The target was an ATP synthase F1 complex delta/epsilon subunit N-terminal domain-containing protein from unclassified Candidatus Omnitrophota, represented by this sequence: MPIINIISIHKVIYKGRAESIILPGDTGVFEVMAFHKNIMSRLLRGNIEVDGTHFPIARGVVKVEGNTVTAVVEEE

The starting binder was an antibody Fv, numbered here sequentially along each chain: VH: EVKLVESGGGLVKPGGSLKLSCAASGFTFSDYYMSWVRQTPEKRLEWVATIFRRGRTIYSLDSVKGRFTFFRDNARNTLYLQMSSLRSEDTAMYFCSRSTPTHSLEYWGQGTLVTVSS VL: DVLMTQTPLSLPVGLGDQASISCRSSQSLDEDDGIYTVEWYLQKPGQSPKLLIYKISDRYSGVPDRFSGSGSGTDFTLKISRVEAEDLGVYYCFQVGVYINTFGGGTKLEIK

Predicted complex (target, then binder):
Amino acid sequence: MPIINIISIHKVIYKGRAESIILPGDTGVFEVMAFHKNIMSRLLRGNIEVDGTHFPIARGVVKVEGNTVTAVVEEE
Amino acid sequence: EVKLVESGGGLVKPGGSLKLSCAASGFTFSDYYMSWVRQTPEKRLEWVATIFRRGRTIYSLDSVKGRFTFFRDNARNTLYLQMSSLRSEDTAMYFCSRSTPTHSLEYWGQGTLVTVSS
Amino acid sequence: DVLMTQTPLSLPVGLGDQASISCRSSQSLDEDDGIYTVEWYLQKPGQSPKLLIYKISDRYSGVPDRFSGSGSGTDFTLKISRVEAEDLGVYYCFQVGVYINTFGGGTKLEIK
């Protein structure tokens, strides 16, 4: 079960567990679920989608390591 | 109109069991988390559990783990709580609520009363 | 576990007065395993609780702008700029964490 942390330089935007995290990667939109491979990606303008809820971002980076997804973003 | 209706409450002795239901309408049930919250006779609110959209992921109070089973039937738009090994401290009005990552308890039903007493 | 300490327990006010309700959490927004946000709920007499404020300061749809939320770290506040009769009831803060969620003990807003 992934844990998602969406953070900016000012605050934690969202932190919690999720079944599905959809991310606007620089090579395409991708989905992180349980047992996802470790990756790092740049994030483009778009939405991070946590179980159907949208978090708009201007840009960022994401790291998937083990069960933890950490997105460091600039808010829209 | 979002509508949540709890049922199944009643009077039960310690060690007993009850199954609560929450019938949902007015929204796409499978798109949302669902939660159980209870209110004690002293008017304290306690979050009991949240069940994720597919029903596979459930977080709950430690004090109810192993005694309460939470599940949902997305085809019937119904949330369930099977309670067992009930204790006097489980006496409360039980509410179901629609939840999302940003709105933890967005809509609430009217509740169903569970009384655990000798 | 995160404790939410809510004060005051009872808040008598006159109509049109400003009201202020505080919650203090045992863990901070700044901690890795701390709270991530705070919400506020109102339970009017004879009704189920209703969401007022989410994400510390955002008003839920239909909530009048006389309600405002604020806070950081461990300290969170709900303010009502001009109390109306429809605002009476019990207010609860609610911390949202990664694993568990916790209500404060409640504040009864009542007319002097």
């Amino acid at each position: 079960m992934p844990i998602i942390n969406i953070i900016s330089i000012h605050k934690v935007i969202y932190k919690g567990r999720a079944e599905s995290i959809i991310l606007p990667g620089d090579t395409g939109v991708f989905e992180v679920m349980a047992f996802h491979k470790n990756i790092m990606s740049r994030l483009l303008r778009g939405n991070i989608e946590v179980d159907g809820t949208h978090f708009p971002i201007a840009r960022g980076v994401v790291k998937v390591e083990g069960n933890t997804v950490t997105a460091v973003v600039e808010e829209e | 109109e979002v509508k949540l209706v709890e049922s199944g409450g009643g009077l039960v002795k310690p060690g007993g069991s009850l199954k609560l239901s929450c019938a949902a309408s007015g929204f796409t049930f499978s798109d949302y988390y669902m939660s159980w919250v209870r209110q004690t006779p002293e008017k304290r609110l306690e979050w009991v559990a949240t069940i994720f959209r597919r029903g596979r992921t459930i977080y709950s109070l430690d004090s109810v783990k192993g005694r309460f089973t939470f599940f949902r039937d997305n085809a019937r738009n119904t949330l369930y709580l099977q309670m067992s090994s009930l204790r006097s401290e489980d006496t409360a009005m039980y509410f179901c609520s629609r939840s999302t990552p940003t709105h933890s308890l967005e809509y609430w039903g009217q509740g169903t009363l569970v009384t655990v007493s000798s | 576990d995160v404790l939410m300490t809510q004060t005051p327990l009872s808040l008598p006010v006159g109509l049109g007065d400003q009201a202020s309700i505080s919650c203090r959490s045992s863990q901070s927004l700044d901690e890795d395993d701390g709270i991530y946000t705070v919400e506020w709920y109102l339970q009017k007499p004879g009704q189920s609780p209703k969401l007022l404020i989410y994400k510390i300061s955002d008003r839920y749809s239909g909530v009048p702008d006389r309600f405002s939320g604020s806070g950081s770290g461990t300290d969170f506040t709900l303010k009502i700029s001009r109390v109306e009769a429809e605002d009476l009831g019990v207010y609860y803060c609610f911390q949202v964490g990664v694993y568990i969620n916790t209500f404060g003990g409640g504040t009864k807003l009542e007319i002097k």

The site comprised target strand residues Ile3, Val12 to Arg17, Ser20, Val50, Thr53 and Phe55, with loop residues Met1, Ala18, Glu19, Met33, Asp51 and Gly52. At the outset the heavy chain reached across Arg17 to Glu19, Asp51 and a largely nonpolar patch around Tyr14, while the light chain met Lys15 and Arg17. All structures and outcomes were computed, and no experiment supported them. Each trial was compared with the reference, the best design up to that point.

In the first trial, our calculations indicated that heavy p.Arg53Trp + light p.Asp32Leu + light p.Val98Leu strongly disfavored complex formation. Heavy Arg53, in CDR-H2, had formed a salt bridge with target Asp51 and a hydrogen bond to its backbone. Light Asp32 had bonded through its own backbone to target Lys15, and light Val98 had grazed target Arg17. The variant had no reliable pose. Tryptophan cannot supply the salt bridge, a plausible cost, although the three substitutions were not separated.

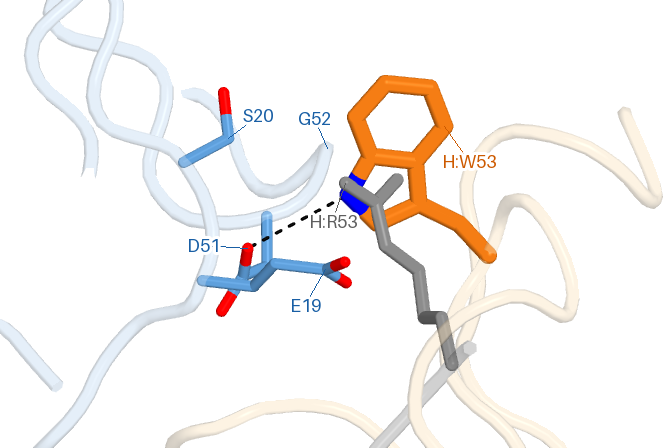
Heavy p.Arg53Trp near target Glu19, Ser20, Asp51 and Gly52, with the old side chain gray, the new one orange and the target blue. Dashes in these pictures mark polar contacts in a single prediction; the discussion ignores those that don't recur across predictions.

The second trial made heavy p.Asp31Tyr + heavy p.Tyr59Trp + light p.Leu29Ile, and predicted affinity fell far below that of the reference. Heavy Tyr59 had lain against target Arg17 and hydrogen-bonded to it, heavy Asp31 had only brushed target Asp51, and light Leu29 had made no lasting contact. The larger aromatic groups may have been hard to accommodate, but without a dependable pose the cause remained open.

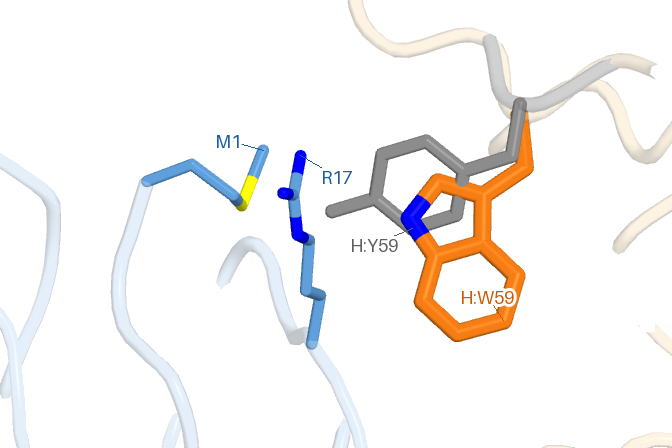
Heavy p.Tyr59Trp, overlaid on the reference pose, with target Met1 and Arg17.

On the third prediction, heavy p.Phe52Tyr + p.Pro101Val + p.Thr102Asp would make binding much weaker. Heavy Phe52 had rested on target Arg17, Ala18 and Glu19. In CDR-H3, Pro101 had covered target Tyr14, Val50 and Thr53, and Thr102 had met target Phe55. No convincing complex emerged. The trial added a hydroxyl, removed a backbone constraint and put a charge beside an aromatic ring, any of which could have contributed.

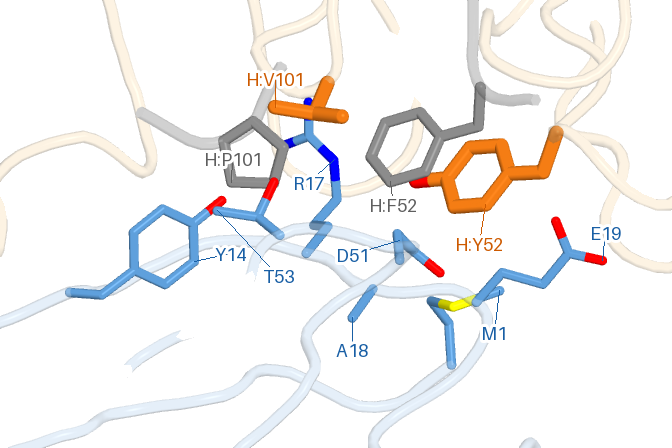
Heavy p.Phe52Tyr + p.Pro101Val with target Met1, Tyr14, Arg17 to Glu19, Asp51 and Thr53.

When heavy p.Pro101Ile was introduced alone in the fourth trial, modelled binding weakened greatly. Isoleucine kept the proline's contacts and also reached target Phe55. Elsewhere, however, heavy Phe52 lost target Arg17, and light Tyr36 lost target Lys15. The added bulk or altered backbone may have shifted the binder, buying local packing at the expense of the wider fit.

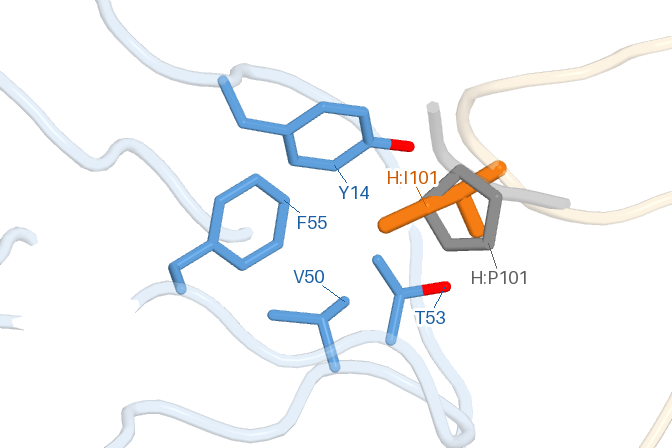
Heavy p.Pro101Ile with target Tyr14, Val50, Thr53 and Phe55.

In the fifth trial, calculations indicated that light p.Tyr99Asp favored complex formation. This CDR-L3 tyrosine had simply packed against target Arg17, whereas aspartate formed a salt bridge with it. Pairing the positive guanidinium group with a carboxylate apparently served better than offering it a ring. The variant became the reference.

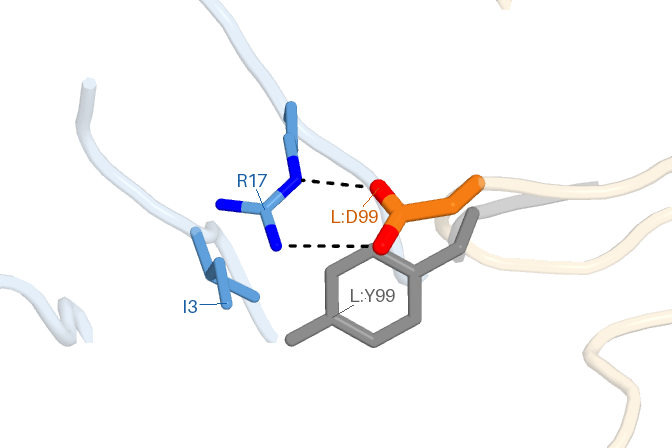
Light p.Tyr99Asp with target Ile3 and Arg17.

The sixth trial considered heavy p.Pro101Arg, which sharply lowered predicted affinity. In the new reference, the proline lay against target Tyr14 and Thr53; with arginine, the binder could not be placed with confidence. A long, charged side chain was probably ill suited to a spot that had held a compact, nonpolar ring.

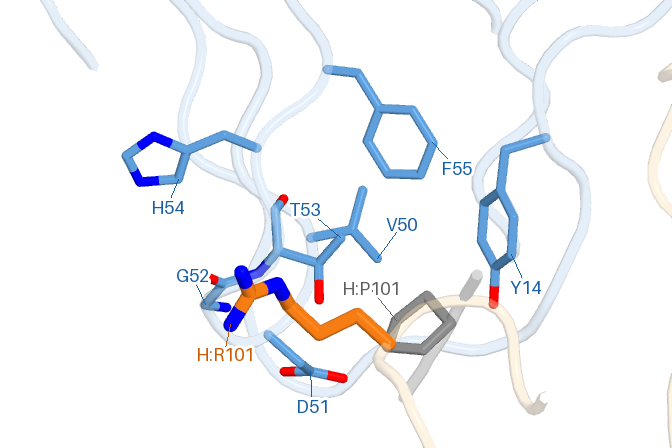
Heavy p.Pro101Arg, overlaid on the reference pose, with target Tyr14 and Val50 to Phe55.

On the seventh prediction, heavy p.Pro101Gly would make binding far weaker. No trustworthy pose was found, and excess bulk could not be the reason. Glycine removes the ring that had touched target Tyr14 and Thr53 and frees the backbone, which suggested that proline contributed packing, loop shape or both.

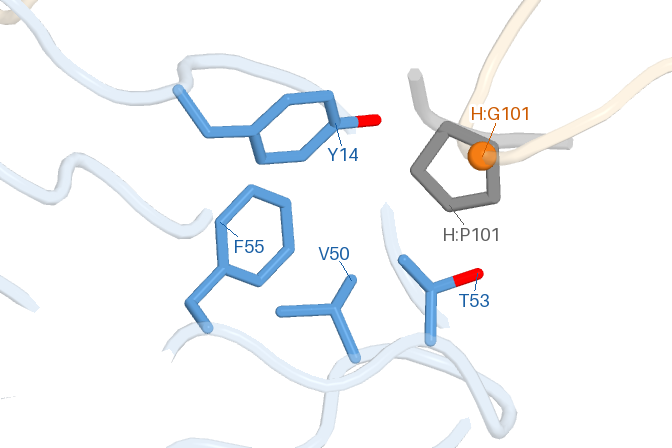
Heavy p.Pro101Gly, overlaid on the reference pose, with target Tyr14, Val50, Thr53 and Phe55.

With heavy p.Pro101Leu + heavy p.Thr102Asp + light p.Glu31Asp in the eighth trial, binding was expected to weaken greatly. The two heavy residues had covered target Tyr14, Thr53 and Phe55, while light Glu31 had scarcely reached target Lys15. The variant's placement was uncertain. Loss of the proline could have sufficed, so the trial said little about either aspartate.

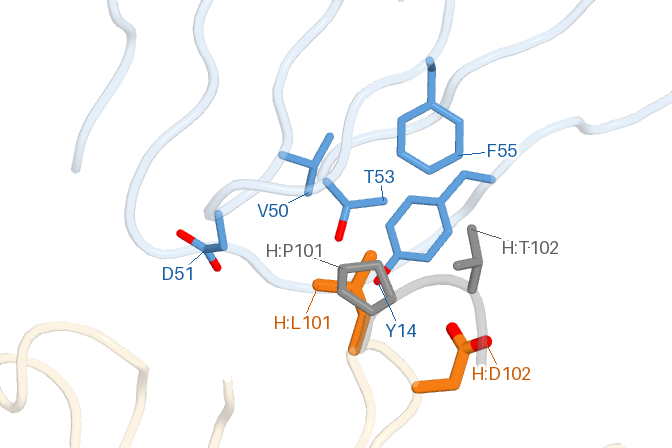
Heavy p.Pro101Leu + p.Thr102Asp with target Tyr14, Val50, Asp51, Thr53 and Phe55.

In the ninth trial, calculations indicated that heavy p.Pro101Met + light p.Asp30Leu + light p.Val98Gln strongly disfavored association. Light Asp30 had lacked a steady partner, and light Val98 had been marginal to target Arg17. No credible pose was obtained. Methionine, though nonpolar, cannot restrain a loop as proline does, but its effect was not isolated.

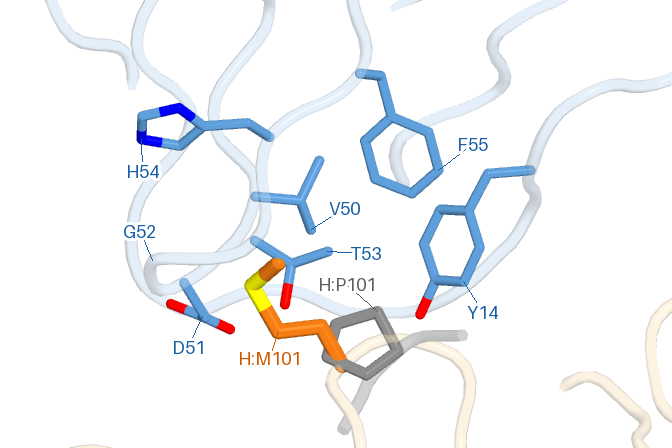
Heavy p.Pro101Met, overlaid on the reference pose, with target Tyr14 and Val50 to Phe55.

The tenth trial considered heavy p.Pro101Val alone, and predicted affinity was lowered. Valine retained target Tyr14 and Thr53 and added Val50 and Phe55. Meanwhile heavy Phe52 lost target Met1 and Arg17, and light Asp32 lost its backbone bond to target Lys15. As with isoleucine, local gains came with distant losses. The milder penalty might have reflected valine's closeness to proline in size.

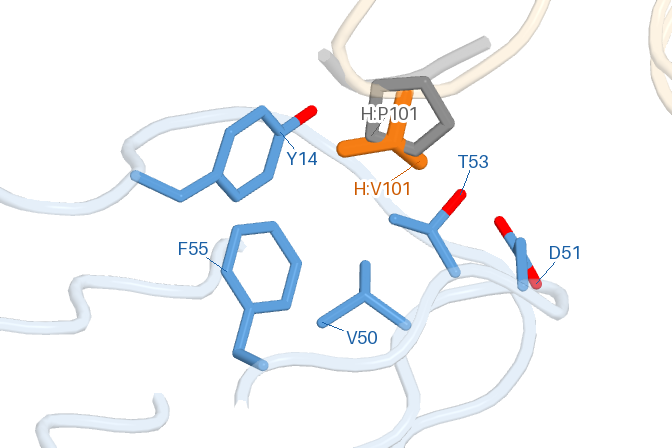
Heavy p.Pro101Val with target Tyr14, Val50, Asp51, Thr53 and Phe55.

On the eleventh prediction, light p.Tyr36Ile would leave binding about the same. Both residues at this CDR-L1 position packed against target Lys15, presumably along its hydrocarbon stem, a task that seemed not to require an aromatic ring. The reference kept its tyrosine.

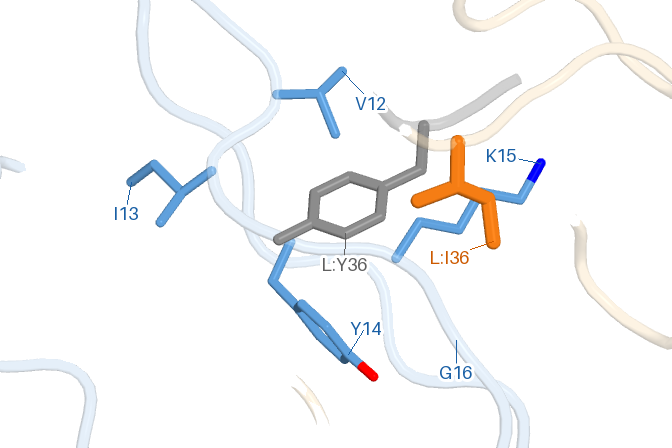
Light p.Tyr36Ile with target Val12 to Gly16.

When the twelfth trial introduced heavy p.Tyr33Phe + heavy p.Tyr59Phe + light p.Tyr36Lys, modelled binding weakened severely. The phenylalanines lacked the hydroxyls available for hydrogen bonding, at heavy 33 to target Asp51 and at heavy 59 to target Arg17. The new lysine brought a like charge toward target Lys15. Lost bonds and repulsion were both plausible causes, and no reliable pose was available to distinguish them.

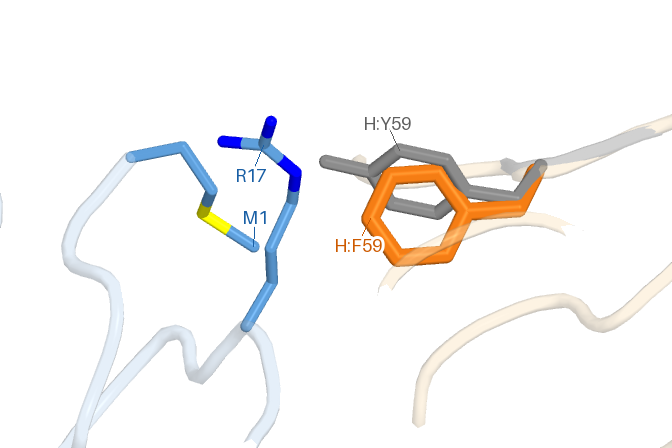
Heavy p.Tyr59Phe, overlaid on the reference pose, with target Met1 and Arg17.

In the thirteenth trial, calculations indicated that heavy p.Thr57Ile + p.Ile58Ala + p.Tyr59Asp favored complex formation. Heavy Thr57 had packed on target Met1 and Glu19 and hydrogen-bonded to the latter; isoleucine merely skimmed Met1. Heavy Asp59 gave up the tyrosine's contacts with target Arg17 and made no steady ones, so those contacts were dispensable in this combination. In exchange, heavy Ala58 met Arg17, which Ile58 had not done. The backbones of heavy Arg53 and Arg54 gained hydrogen bonds to target Glu19, and Arg54 also packed against it. CDR-H2 seemed to have settled differently, though no single substitution could be credited. All three entered the reference.

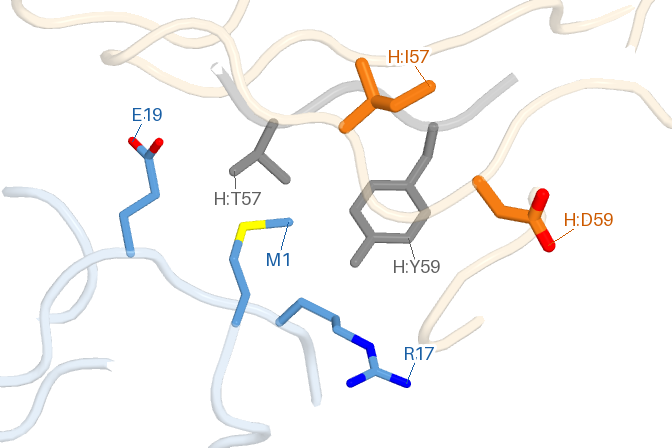
Heavy p.Thr57Ile + p.Tyr59Asp with target Met1, Arg17 and Glu19.

The fourteenth trial considered heavy p.Phe52His, which greatly lowered predicted affinity. The phenyl ring had lain among target Met1, Arg17, Ala18 and Glu19, and the histidine variant found no secure pose. A smaller, more polar ring was probably a poor match for the nonpolar portions of those residues.

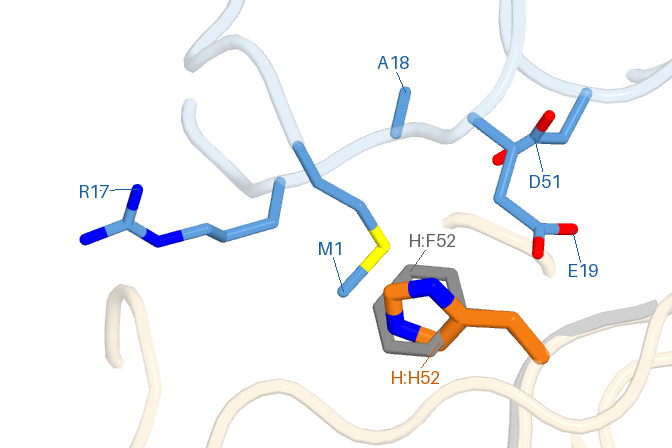
Heavy p.Phe52His, overlaid on the reference pose, with target Met1, Arg17 to Glu19 and Asp51.

On the fifteenth prediction, heavy p.Phe52Tyr would make binding much weaker. Tyrosine still touched target Met1, Arg17 and Glu19, but lost Ala18. That small difference hardly explained so large a penalty. Taken with histidine, it suggested that this position tolerated ring polarity or a change of shape poorly.

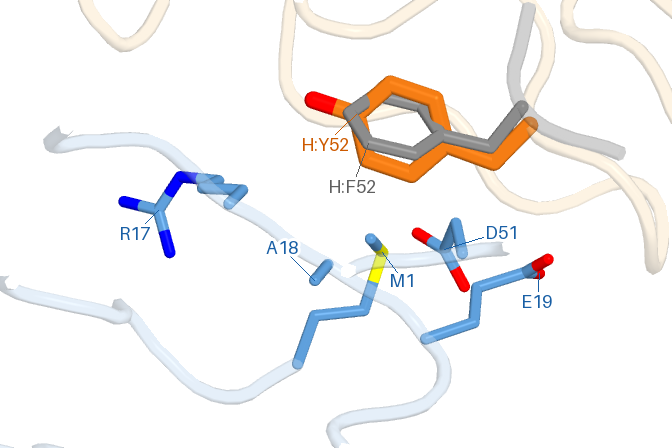
Heavy p.Phe52Tyr with target Met1, Arg17 to Glu19 and Asp51.

The best design was that of the thirteenth trial, carrying light p.Tyr99Asp + heavy p.Thr57Ile + heavy p.Ile58Ala + heavy p.Tyr59Asp. It had a confidently modelled interface and was predicted to bind far better than the starting Fv: VH: EVKLVESGGGLVKPGGSLKLSCAASGFTFSDYYMSWVRQTPEKRLEWVATIFRRGRIADSLDSVKGRFTFFRDNARNTLYLQMSSLRSEDTAMYFCSRSTPTHSLEYWGQGTLVTVSS VL: DVLMTQTPLSLPVGLGDQASISCRSSQSLDEDDGIYTVEWYLQKPGQSPKLLIYKISDRYSGVPDRFSGSGSGTDFTLKISRVEAEDLGVYYCFQVGVDINTFGGGTKLEIK

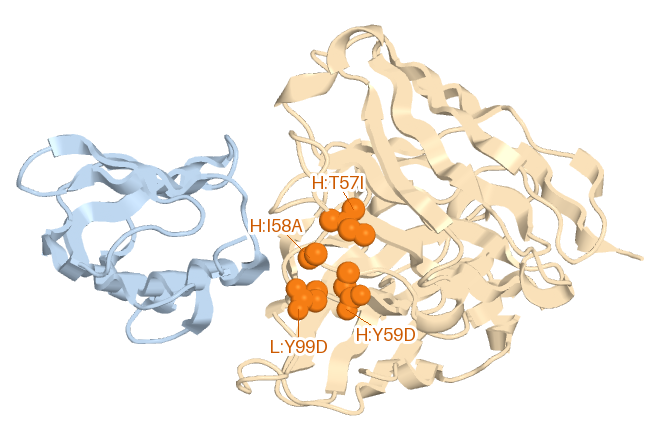
The whole final complex, with the target pale blue, the binder pale orange and side chains that differ from the start as orange spheres.

The predictions favored a carboxylate at light 99 to pair with target Arg17, phenylalanine at heavy 52 against target Met1 and Arg17 to Glu19, and proline at heavy 101 against target Tyr14 and Thr53. They also favored Ile57, Ala58 and Asp59 together in the heavy chain, with the CDR-H2 backbone bonding to target Glu19. Light 36 accepted either tyrosine or isoleucine beside target Lys15. The best model retained heavy Tyr33 and Arg53 as polar partners of target Asp51, heavy Thr102 against target Phe55, and the backbone bond from light Asp32 to target Lys15, although none of these positions was tested alone. The clearest things to avoid were a more polar ring at heavy 52 and any of the tested replacements for heavy Pro101, even those that added local contacts.